Interviewer: The target is an HPr domain-containing protein from Lentisphaerota: MLERKVVIRNQAGIHCRPSSMILMAAQEFPGCRFKVTSRNGDSDLTSILSLISLGLERGNEVTITADGAEEEAAMEKIAHLFSFEFDFPRE

The starting design is a 93-residue minibinder: DYERAANGALYLRPRSPDFFDRLEAAGRRAARMSPARRRRVVRRLERLEAREKARLAPLVPPGLGLQAAVVEFPDGRPPVMGFRAVRARRAHQ

In silico complex, binder last:
């Protein structure tokens, strides 16, 4: 089991589009279980609604756990996406 | 209704075109609730999503499942939320 903290960098936060991409990435590791914990709640990355409902904004910190098959590769990809800038910065 | 996405993947659209817009808006409102209230609201919304998936399931080829995803169209229409048919990898375990 791996645990990692990441900070959200996307300007609009983790809304519909980033959430969809994160969930799709998690499905690439079906033998790995995830948990994302924020100060407002958690998500196991199986429901787009649970992830959107965390209200993650730029600057928020989350703790990610990955446990199972390929957990190192899974953690690297999922943590990268949570800190990725899906939208270009606006003025 | 259903149609093909830009990358050849099969997408299934909800009967109501604003179905996911309403779910997403409700989910964002739930983010401002207490943790207990938010969890109850999210479970209710997940049940609505599951009912729509079950209605569409007969149209999905065996071995595939439905996942809510952003659907992009080859003709340049604005992207929307829909259901994407994806490989059900847990069926192999």
């Amino acid at each position: 089991m791996l645990e990692r903290k990441v900070v959200i960098r996307n300007q609009a936060g983790i809304h519909c589009r980033p959430s969809s991409m994160i969930l799709m990435a998690a499905q690439e590791f079906p033998g790995c279980r995830f948990k994302v914990t924020s100060r407002n709640g958690d998500s196991d990355l199986t429901s787009i609604l649970s992830l959107i409902s965390l209200g993650l904004e730029r600057g928020n910190e989350v703790t990610i756990t990955a446990d199972g098959a390929e957990e190192e590769a899974a953690m690297e990809k999922i943590a990268h996406l949570f800190s990725f800038e899906f939208d270009f910065p606006r003025e | 209704d259903y149609e093909r996405a830009a990358n050849g993947a099969l997408y299934l659209r909800p009967r109501s075109p604003d179905f996911f817009d309403r779910l997403e808006a409700a989910g964002r409102r739930a983010a401002r609730m207490s943790p207990a209230r938010r969890r109850r609201v999210v479970r209710r919304l997940e049940r609505l999503e599951a009912r729509e998936k079950a209605r569409l399931a007969p149209l999905v080829p065996p071995g595939l499942g439905l996942q809510a995803a952003v659907v992009e169209f080859p003709d340049g229409r604005p992207p929307v939320m829909g259901f994407r048919a994806v490989r059900a990898r847990r069926a192999h375990q």

How does it sit?

Designer: Every structure here is a model, and every effect on binding is predicted from those models rather than measured. The binder's first two helices meet a target helix around Leu49, Ser50, Ile52 and Ser53. Its third and fourth strands reach another target helix, bearing Cys16, Arg17, Ser20 and Met24. Each trial is compared with the best design so far, the reference.

Interviewer: The first edit is valine 42 to leucine, in the second helix, where valine rests on the target's Ser50. What happens?

Designer: It is predicted to be neutral. Leucine also reaches the target's Leu49, but binder Glu46 loses that contact, so the changes may cancel.

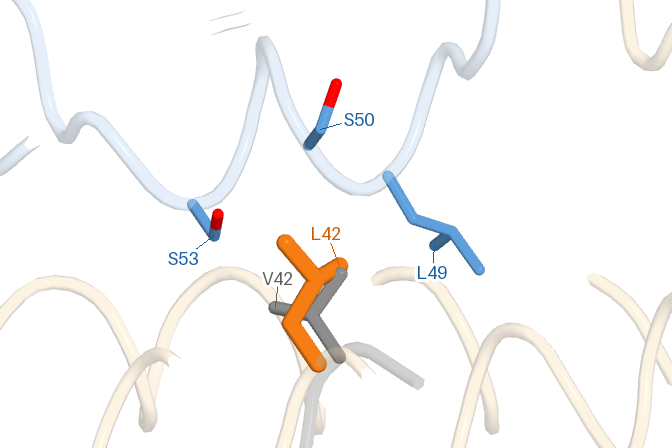
Valine 42 to leucine is shown with the old side chain gray, the new one orange, and target Leu49, Ser50 and Ser53 blue. These views use one predicted model apiece and draw its polar contacts as dashes; a bond that most other predictions lack is treated as absent in the text.

Interviewer: And valine 70 to arginine? This third-strand valine touches target Arg17, and its backbone hydrogen-bonds to Ser20.

Designer: That is expected to hurt. No reliable bound arrangement emerges, so I can only suspect that a long, positive side chain fits badly beside the target's arginine.

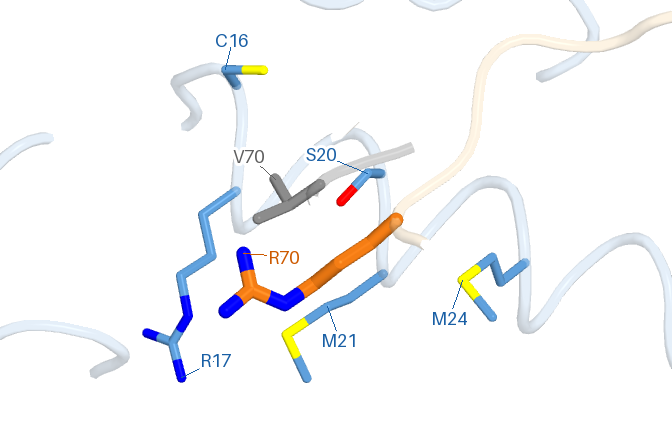
Valine 70 to arginine is shown near target Cys16, Arg17 and Ser20.

Interviewer: Glutamate 46 to phenylalanine? From the second helix, glutamate hydrogen-bonds to target Ser47 and touches Leu49.

Designer: The variant is a poorer predicted binder, and its placement is uncertain. Phenylalanine's ring cannot make that hydrogen bond, which may contribute.

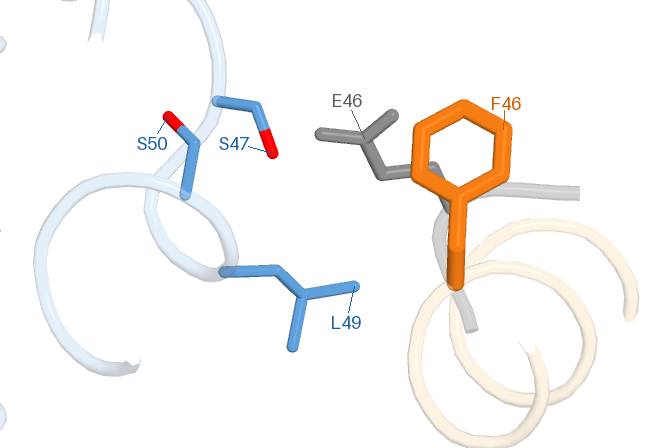
Glutamate 46 to phenylalanine appears beside target Ser47, Leu49 and Ser50.

Interviewer: What about glycine 27 to alanine, in the first helix? Glycine only grazes target Ile52 and Ser53.

Designer: This is a far better predicted binder and becomes the reference. Alanine sits against both residues. Its methyl group probably fills a small gap, and alanine may also steady the helix.

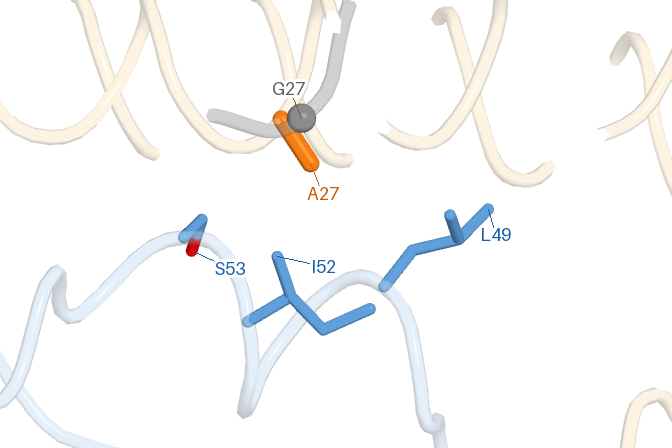
Glycine 27 to alanine is shown with target Leu49, Ile52 and Ser53.

Interviewer: Glutamate 72 to lysine? In the reference, this loop residue just brushes target Arg17.

Designer: It is computed to be unfavorable. Lysine finds no lasting contact, and its positive charge may be repelled by that arginine.

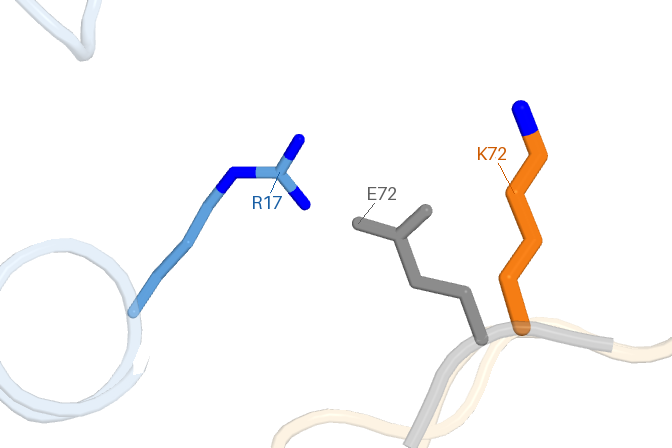
Glutamate 72 to lysine appears near target Arg17.

Interviewer: How does valine 42 to leucine fare on this reference, where valine still meets target Ser50?

Designer: It is predicted to be harmless, without a gain. Leucine adds target Leu49, while binder Arg38 shifts its hydrogen bonding to other backbone groups on the target.

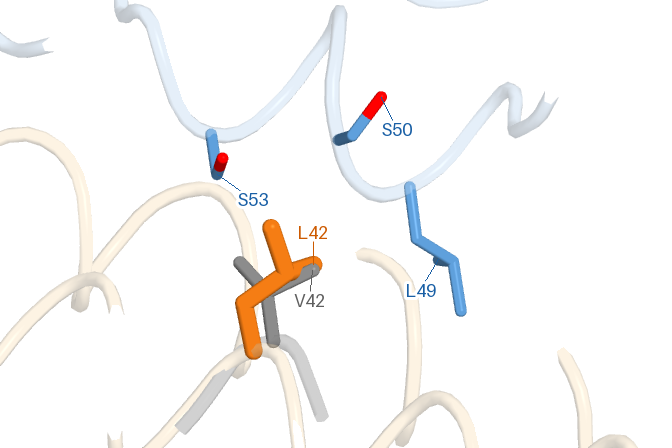
Valine 42 to leucine is drawn with target Leu49, Ser50 and Ser53.

Interviewer: Alanine 30 to tyrosine? This first-helix alanine scarcely reaches target Ser53.

Designer: That is expected to hurt badly. The binder has no dependable placement, perhaps because the ring is too large for the space.

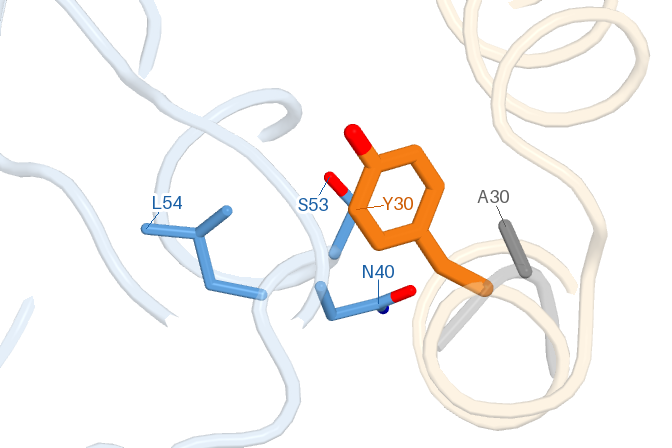
Alanine 30 to tyrosine is overlaid on the earlier pose, near target Asn40, Ser53 and Leu54.

Interviewer: Methionine 81 to valine? In the fourth strand, methionine lies against target Cys16 and Ile48.

Designer: It is predicted to be harmful. Valine keeps Cys16 but loses Ile48. Although binder Ala68 picks up that contact, methionine's reach seems to matter.

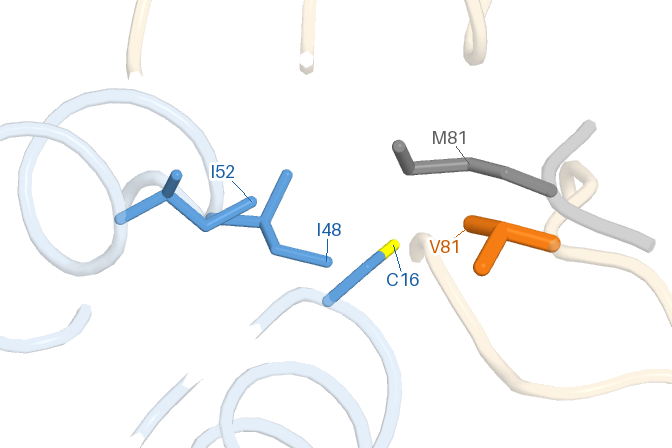
Methionine 81 to valine appears with target Cys16, Ile48 and Ile52.

Interviewer: And methionine 33 to asparagine, in a loop with no stable target contact?

Designer: The edit is computed to be neutral. Asparagine doesn't engage the target either, which probably explains it.

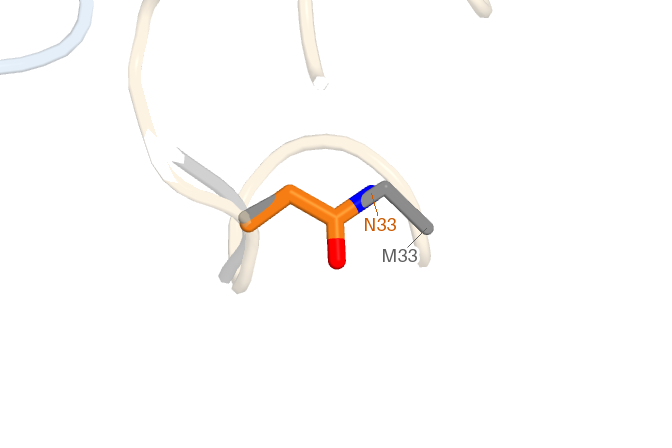
Methionine 33 to asparagine is shown with no target residue nearby.

Interviewer: Arginine 38 to leucine? This second-helix arginine hydrogen-bonds to target Ser53 and the backbone of Asn40 and Asp42.

Designer: It is predicted to be harmless, but isn't kept. Leucine touches Ser53 without those bonds, and the binder shifts, meeting target His15 and Glu57. The new contacts may offset the losses.

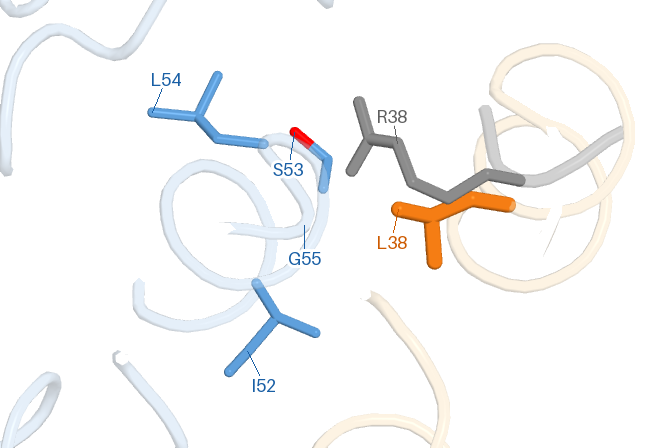
Arginine 38 to leucine is shown near target Ile52, Ser53 and Leu54, with the old binder overlaid on the new pose.

Interviewer: Alanine 31 to serine? This first-helix alanine skims target Asn40 and Ser53 through Gly55.

Designer: That is expected to make little difference. Serine skims the same residues, its hydroxyl apparently adding nothing useful.

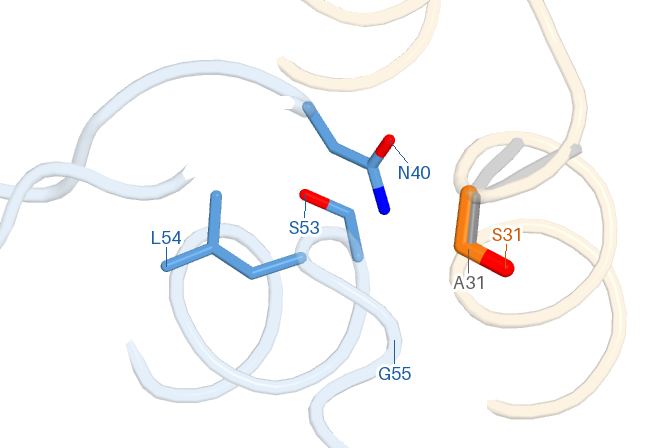
Alanine 31 to serine appears beside target Asn40, Ser53, Leu54 and Gly55.

Interviewer: Proline 62 to aspartate, at a loop position lacking any persistent target contact?

Designer: It is computed to be neutral, probably because aspartate also stays clear of the interface.

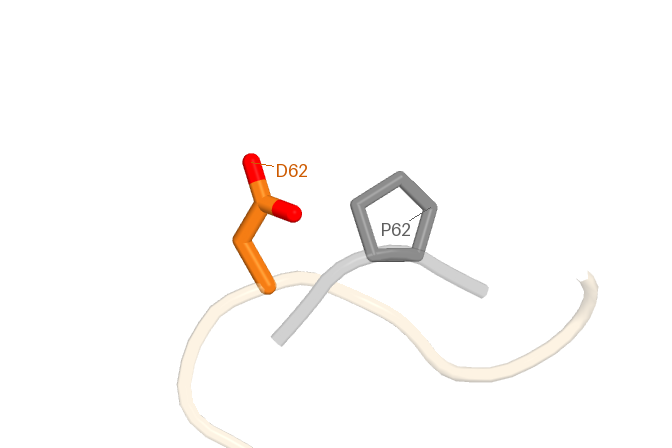
Proline 62 to aspartate is shown with no target residue close enough to draw.

Interviewer: Arginine 84 to leucine? In the fourth strand, arginine leans on target Met24.

Designer: This is predicted to be helpful, and it joins Ala27 in the reference. Leucine hardly reaches Met24, so its own contacts don't explain the gain. Seating may improve elsewhere, as binder Ala27, Ala31 and Glu46 settle against target Leu49, Ser53 and Ser47, respectively.

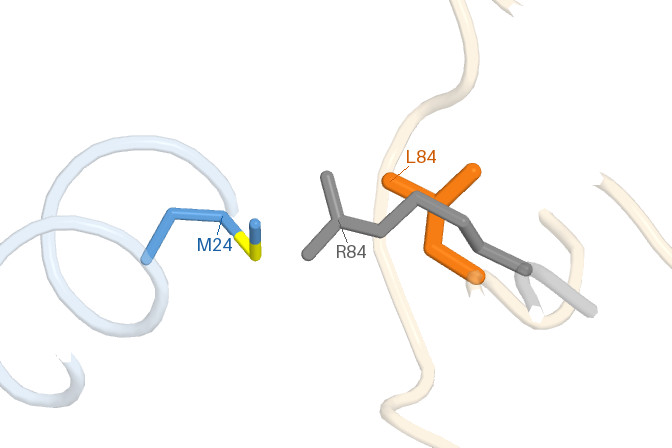
Arginine 84 to leucine is drawn with target Met24.

Interviewer: With that in place, what of valine 42 to leucine, where valine again touches target Ser50?

Designer: Once more it is predicted to be neutral. Reaching target Leu49 from here seems to bring no net benefit.

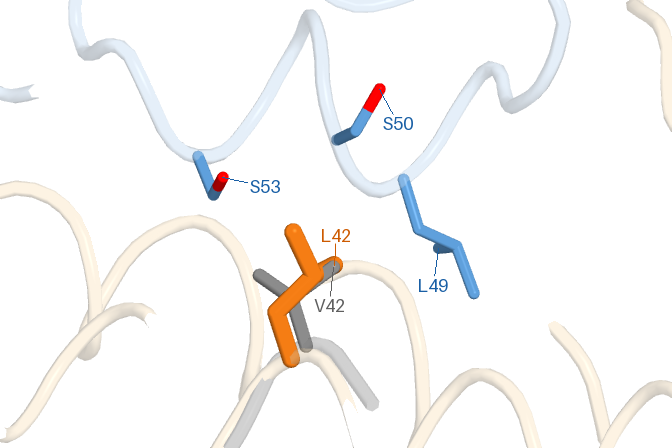
Valine 42 to leucine appears near target Leu49, Ser50 and Ser53.

Interviewer: Alanine 27 to valine? Alanine now rests against target Leu49 and Ile52.

Designer: The result is a far poorer predicted binder. Valine touches both plus Ser53, but binder Arg38 loses its hydrogen bonds to target Asp42 and Ser53. The branched side chain probably overfills the gap, and it suits a helix less well.

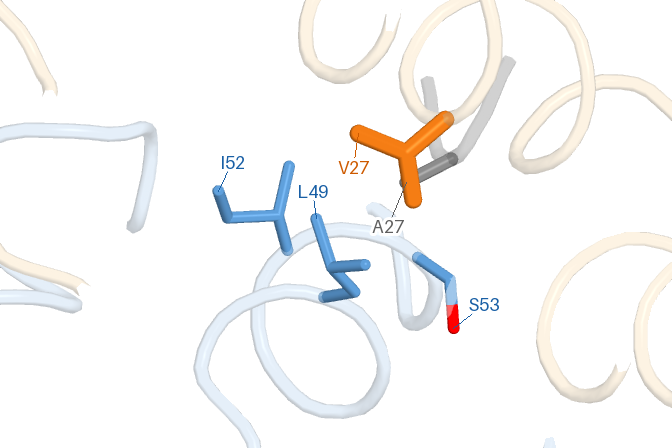
Alanine 27 to valine is shown with target Leu49, Ile52 and Ser53.

Interviewer: And alanine 31 to serine, now that alanine sits against target Ser53?

Designer: It is predicted to be harmless, and alanine stays. Serine keeps that contact and its backbone hydrogen-bonds to target Asn40, with no evident benefit.

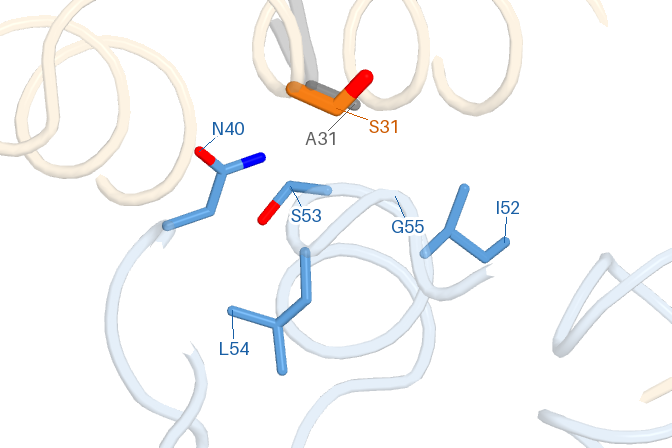
Alanine 31 to serine is drawn near target Asn40, Ile52 and Ser53.

Interviewer: Alanine 69 to leucine? This third-strand alanine touches target Met24.

Designer: It is computed to be favorable and is carried forward. Leucine spans target Ser20, Leu23 and Met24, probably burying more of that helix's hydrophobic surface.

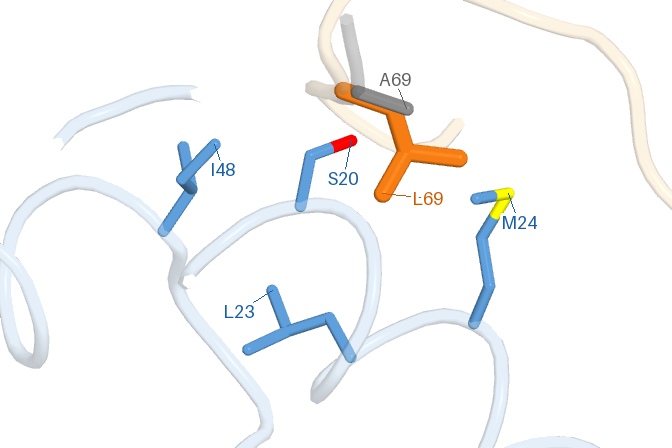
Alanine 69 to leucine appears with target Ser20, Leu23, Met24 and Ile48.

Interviewer: Which design ranks highest overall?

Designer: The one combining glycine 27 to alanine, arginine 84 to leucine and alanine 69 to leucine: DYERAANGALYLRPRSPDFFDRLEAAARRAARMSPARRRRVVRRLERLEAREKARLAPLVPPGLGLQALVVEFPDGRPPVMGFLAVRARRAHQ

It is a far better predicted binder than the start, with a confidently modelled interface.

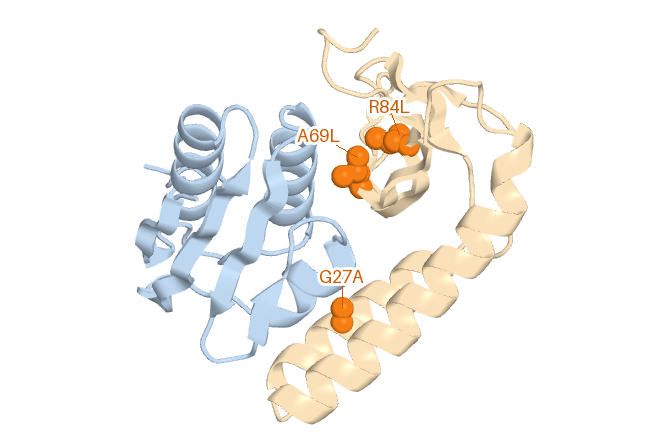
The final complex shows the target in pale blue, the binder in pale orange, and side chains that differ from the start as orange spheres.

Interviewer: So what does this target want from a binder?

Designer: The predictions favor a close fit against two target helices. Facing the target's Leu49, Ile52 and Ser53, they favor small side chains: alanine over glycine or valine at binder position 27, and alanine over tyrosine at 30. Facing the target's Leu23 and Met24, they favor hydrophobic ones, with leucine at binder position 69 and, for less clear reasons, at 84.

They also favor keeping binder Val70 against target Cys16 and Ser20, binder Met81 reaching target Ile48, and binder Glu46 hydrogen-bonding to target Ser47. Binder positions 31, 38 and 42 touch the target but tolerate the substitutions tried. The things to avoid, by these predictions, are bulk at 27 and 30, positive charge at 70 and 72, phenylalanine at 46 and the shorter valine at 81.